# Tuning an antibody against the RASSF9 Ras-associating domain

The starting design is an antibody Fv that sits across a helix and neighboring strands of its target, the Ras-associating domain of human Ras association domain-containing protein 9. All structures and binding effects here are computed predictions, not measurements.

Target: EEKEIVVWVCQEEKLVCGLTKRTTSADVIQALLEEHEATFGEKRFLLGKPSDYCIIEKWRGSERVLPPLTRILKLWKAWGDEQPNMQFVLVKADA

Starting design: VH: QVQLVQSGAEVKKPGASVKVSCKAFGYTFTSYFMHWVRQAPGQGLEWVGWIYPGDGDTNYAQKFQGRVTMTRDTSISTAYMELSRLRSDDTAVYYCARLKSPPIGLDIWGQGTMVTVSS VL: DIQMTQSPSSVSASVGDRVTIACRASESIGRYLNWYQQRPGKAPQLLIYAADSLQSGVPSRFSGSGSGTDFTLTINSLQPEDFATYYCQQLYNLPFTFGGGTKLEIK

Numbering is sequential along each chain. Binder residues are marked heavy or light, and unmarked residues belong to the target.

On the helix side, heavy F33 rests against K74 and A78, heavy D55 pairs with K74, and heavy D57 pairs with R71 and K74. In CDR-H3, heavy K100 forms a salt bridge with D81, while heavy P102 and heavy P103 cover a patch around W59, A78 and W79. The light chain meets the strand side, hydrogen bonding to E57, R60, S62 and R64.

Each variant is built on, and compared with, the best design so far: the parent sequence.

## Light Y32W/N93D

Light Y32 hydrogen bonds to E57, and light N93 to R64. The predicted call on Y32W/N93D: worse. The variant has no reliable pose, so contacts cannot explain the loss.

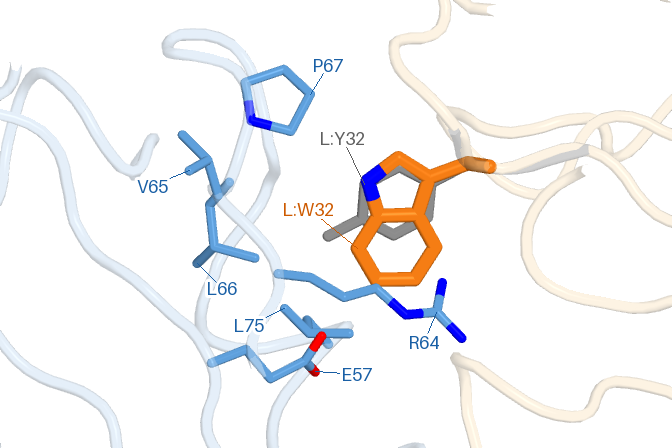
Light Y32W near E57 and R64, with the old binder overlaid on the new pose (old side chain gray, new orange, target blue). In every panel, a dashed line is a polar contact in that particular model; the text goes by what most predictions agree on, which may be fewer bonds.

## Heavy Y52D/P102T and light Y92W

Heavy Y52 grazes K77, heavy P102 lies against A78 and W79, and light Y92 leans on R64. The sequence containing these mutations is predicted to bind far more tightly and becomes the parent.

Heavy D52 forms salt bridges with K74 and K77, heavy T102 hydrogen bonds to the A78 backbone, and light W92 contacts E63 and R64, with a backbone hydrogen bond to the latter. An acid between lysines is a plausible source of the gain, though the mutations share the credit.

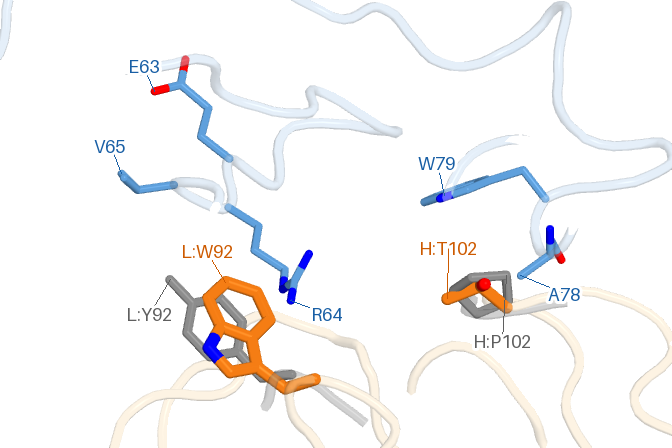
Heavy P102T and light Y92W with E63, R64, A78 and W79.

## Heavy T30D and light G30A/R31I

Heavy T30 makes a backbone hydrogen bond to K77, light G30 skims S62, and light R31 skims R60 and S62. With these mutations, the modeled association seems to hold, and the parent stays. Heavy D30 keeps the bond, which probably needs no particular side chain. Light I31 settles against W59 and S62 with no net benefit.

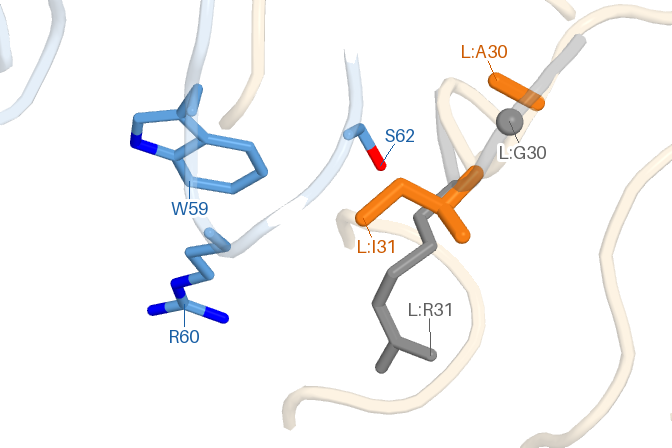
Light G30A/R31I with W59, R60 and S62.

## Light S53D/F96L

In this parent, light S53 only brushes R60, and light F96 has no lasting target contact. The predicted call: slightly better, so both mutations carry forward. Light D53 forms a salt bridge with R60 while light L96 stays off the target, making the charge pair the likelier contributor.

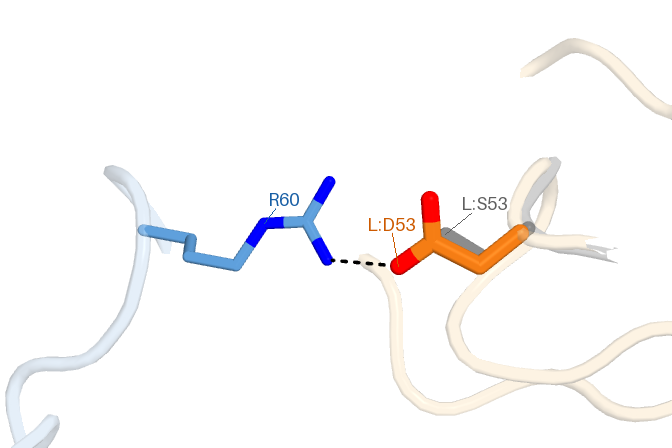
Light S53D with R60.

## Heavy T102K

Heavy T102 bonds to the A78 backbone and touches W79. The sequence containing T102K is predicted to bind slightly more tightly and becomes the parent. Lysine keeps the backbone-to-backbone bond and reaches E57 for a salt bridge. It also approaches the positive R64, which may limit the gain.

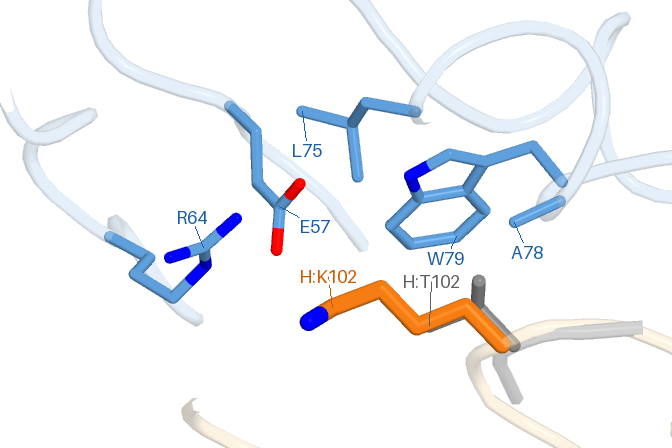
Heavy T102K with E57, R64, A78 and W79.

## Heavy P103V

Heavy P103 nestles against W59, W79 and E82. With P103V, the modeled association seems to deteriorate slightly, so proline stays. Valine touches the same residues, but light W92 loses its backbone bond to R64. Proline's ring may hold the loop in a more suitable shape.

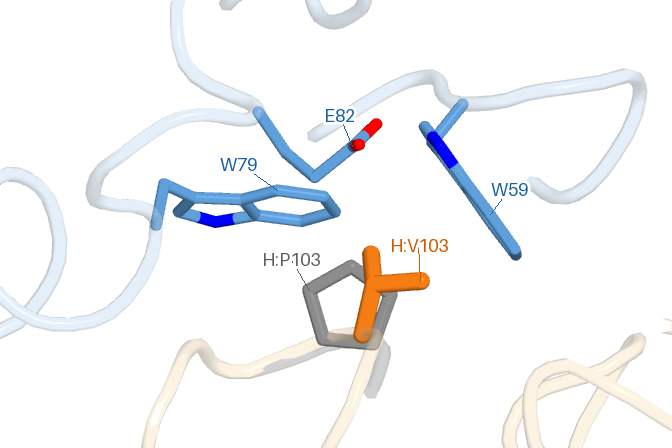
Heavy P103V with W59, W79 and E82.

## Light Y32N

Light Y32 hydrogen bonds to E57 and rests on W79. The predicted call on Y32N: no real difference. Asparagine gives up those contacts, suggesting they are dispensable, perhaps because heavy K102 also engages E57 and W79.

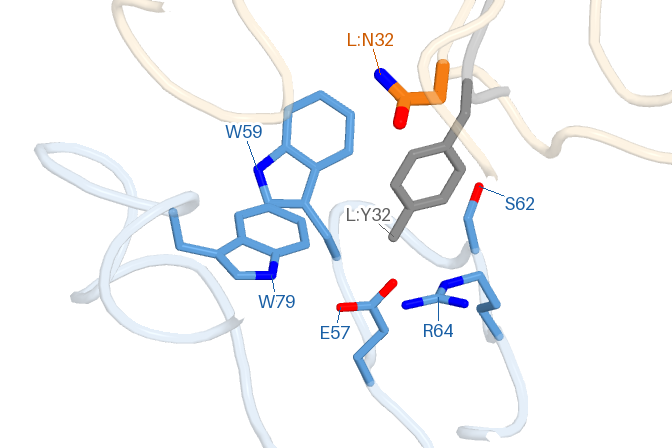
Light Y32N with E57 and W79.

## Light R31S

Light R31 makes a backbone hydrogen bond to S62 and sits near the like-charged R60. The sequence containing R31S is predicted to bind about as tightly as the parent. Serine keeps the bond and removes the charge, so the backbone seems to matter more than the side chain.

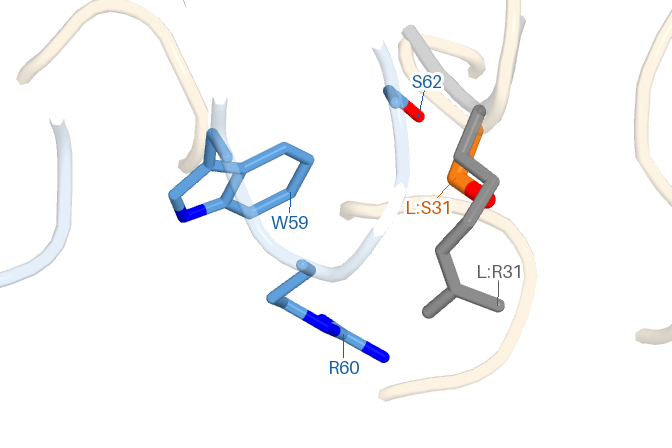
Light R31S with W59, R60 and S62.

## Heavy F33D/D52R and light W92D

Heavy F33 covers K74, K77 and A78, heavy D52 pairs with those lysines, and light W92 lies against R64. With these mutations, the modeled association deteriorates sharply, and no dependable pose emerges. Arginine facing lysines could be repulsive, and losing aromatic surface could add to the cost, but neither effect is isolated.

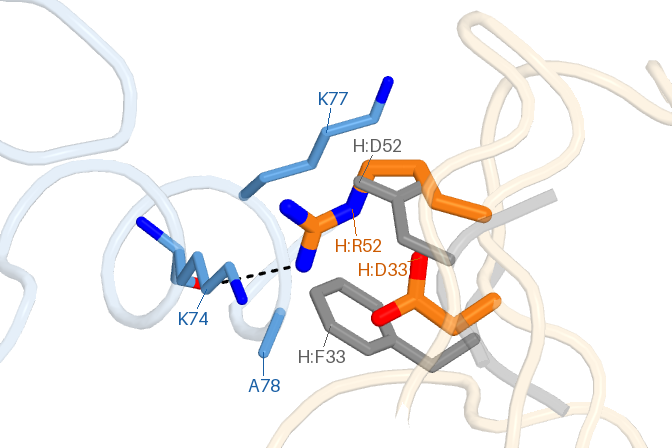
Heavy F33D/D52R with K74, K77 and A78.

## Heavy D52Y and light W92Q/N93D

Heavy D52 bridges K74 and K77, while light W92 and light N93 hold R64. The predicted call: worse. Heavy Y52 touches K77 without the salt bridges, whereas light Q92 keeps the R64 contacts and light D93 gains a salt bridge there. The lost lysine pairing is a likely cause, though light N93D may contribute.

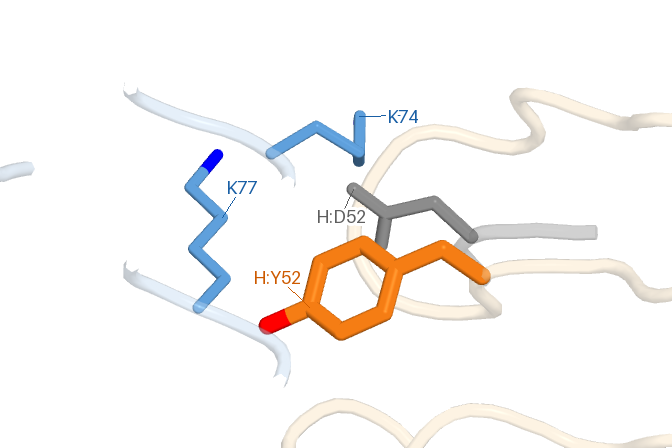
Heavy D52Y with K74 and K77.

## Heavy F33Q/D57W/P103R

Heavy F33 lies on the helix, heavy D57 pairs with R71 and K74, and heavy P103 contacts W59, W79 and E82. The sequence containing these mutations binds with roughly unchanged predicted tightness.

Heavy Q33 hardly reaches the helix, but heavy W57 spreads over K21, R22, R71 and K74, and heavy R103 forms a salt bridge with E82. Gains and losses may cancel.

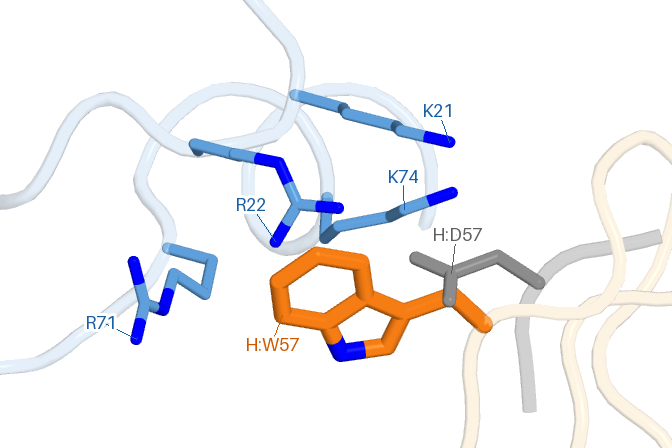
Heavy D57W with K21, R22, R71 and K74.

## Light W92Y

Light W92 rests on R64 and makes a backbone hydrogen bond to it. With the return to tyrosine, the modeled association seems to hold. Light Y92 preserves these contacts and bonds to the E63 backbone. Either ring appears adequate, hinting that the earlier large gain owes more to heavy Y52D/P102T.

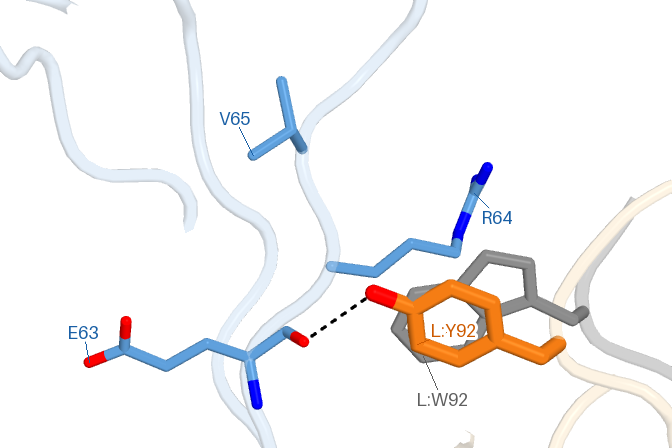
Light W92Y with E63, R64 and V65.

## Heavy L99Y/I104R and light Y32W

Heavy L99 touches A78, heavy I104 has no stable target contact, and light Y32 meets E57 and W79. The predicted call: about the same. Heavy Y99 still touches A78, and heavy R104 remains unengaged. Light W32 trades the E57 bond for contact with W59, possibly an even exchange.

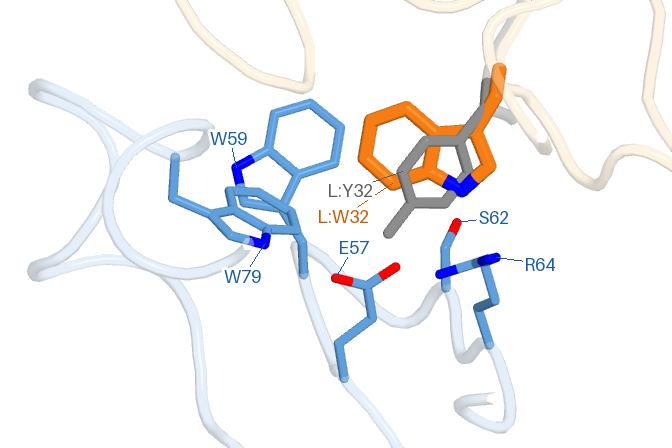
Light Y32W with E57, W59 and W79.

## Heavy K102E/P103W/I104N

Heavy K102 pairs with E57, heavy P103 sits against W59, W79 and E82, and heavy I104 stays clear of the target. The sequence containing these mutations is predicted to bind far more loosely.

Heavy E102 pairs with R64 instead, heavy W103 leaves E82 for S62, and heavy K100 loses its bridge to D81. Charge reversal and added bulk may together shift the loop unfavorably.

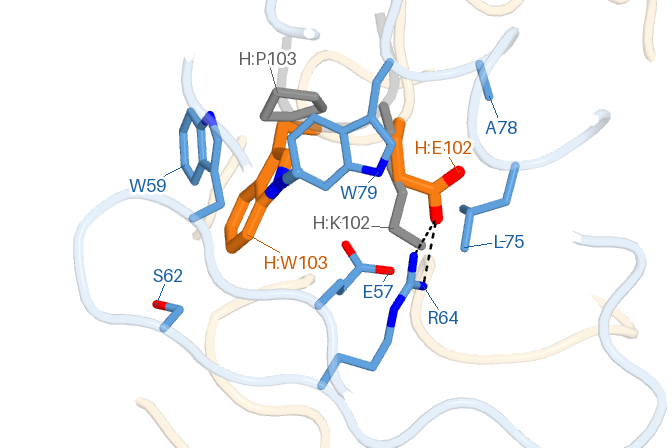
Heavy K102E/P103W with E57, W59, R64 and W79.

## Heavy I104T

Heavy I104 makes no persistent contact with the target. With I104T, the modeled association seems unchanged. Threonine makes none either, which probably explains the tolerance.

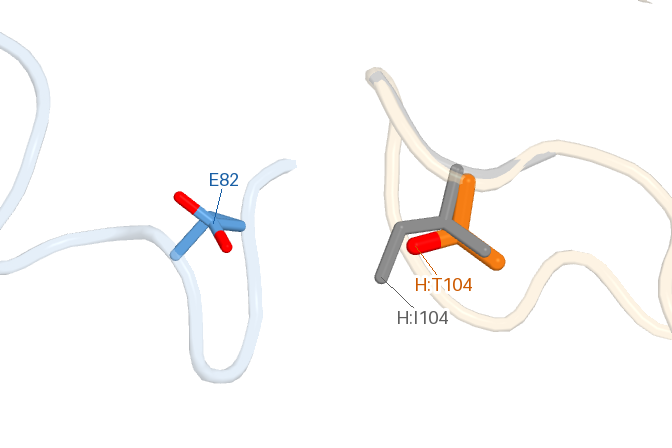
Heavy I104T with E82.

## Heavy S101F

Heavy S101 only skims A78, W79 and E82. The predicted call on S101F: no real difference. Phenylalanine lies against W79, G80 and D81, but heavy K100 loses its salt bridge to D81, perhaps offsetting the added packing.

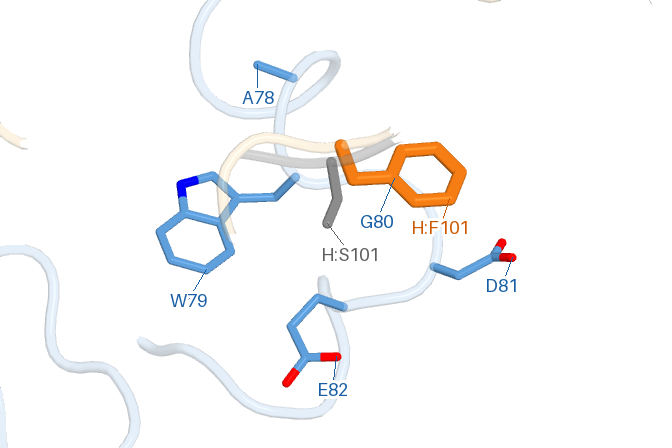
Heavy S101F with W79, G80 and D81.

## Light Y32S

Light Y32 bonds to E57 and touches W79. The sequence containing Y32S is predicted to bind about as tightly as the parent, which stays. Serine, like asparagine, loses steady target contact, again suggesting that this ring is optional here.

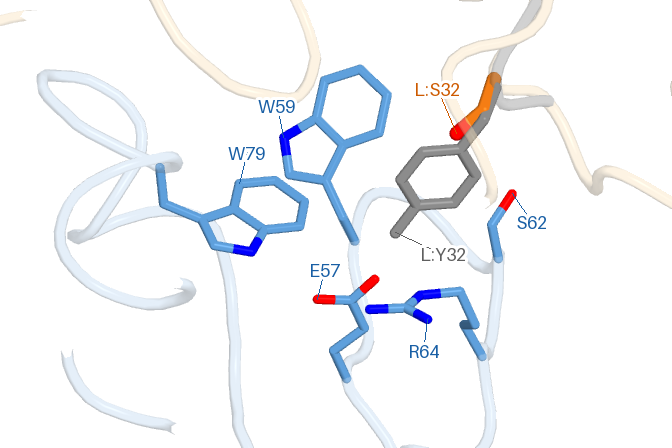
Light Y32S with E57 and W79.

## The resulting design

The best design carries heavy Y52D/P102K and light S53D/Y92W/F96L. It has a confidently modeled interface and is predicted to bind far better than the start.

Final design: VH: QVQLVQSGAEVKKPGASVKVSCKAFGYTFTSYFMHWVRQAPGQGLEWVGWIDPGDGDTNYAQKFQGRVTMTRDTSISTAYMELSRLRSDDTAVYYCARLKSKPIGLDIWGQGTMVTVSS VL: DIQMTQSPSSVSASVGDRVTIACRASESIGRYLNWYQQRPGKAPQLLIYAADDLQSGVPSRFSGSGSGTDFTLTINSLQPEDFATYYCQQLWNLPLTFGGGTKLEIK

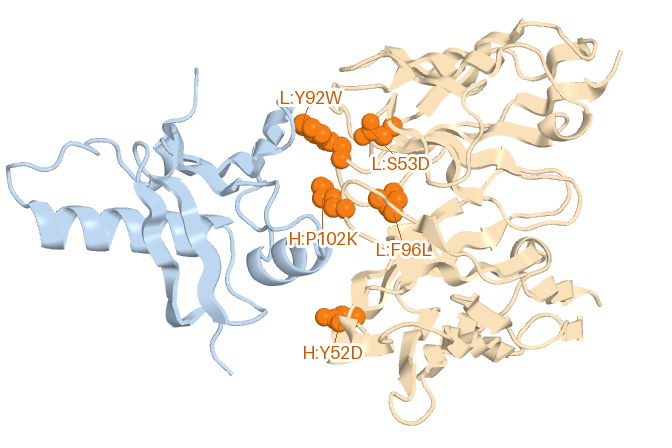
The final complex, with the target pale blue, the binder pale orange and side chains that differ from the start as orange spheres.

## What this target wants

The predictions favor acids facing the basic patch of R71, K74 and K77. Aspartate at heavy 52 has the most support, although it only ever changes alongside other positions. Heavy D55, heavy D57 and the ring of heavy F33 complete that surface, with some room for joint substitutions.

Around W59, A78 and W79, they favor a backbone bond from heavy 102 to A78, with slight preferences for lysine there, reaching E57, and for proline over valine at heavy 103. On the light chain, an acid at 53 appears to suit R60, and tyrosine or tryptophan at 92 suits R64. Light 31, light 32, heavy 101 and heavy 104 tolerate the single mutations tried, without gain.

The predictions argue against combinations that remove the acid at heavy 52, especially along with the aromatics at heavy 33 and light 92, or that put an acid at heavy 102 beside a bulky heavy 103. Light N93D also deserves caution: both variants containing it are predicted to bind worse, though it is never tested alone.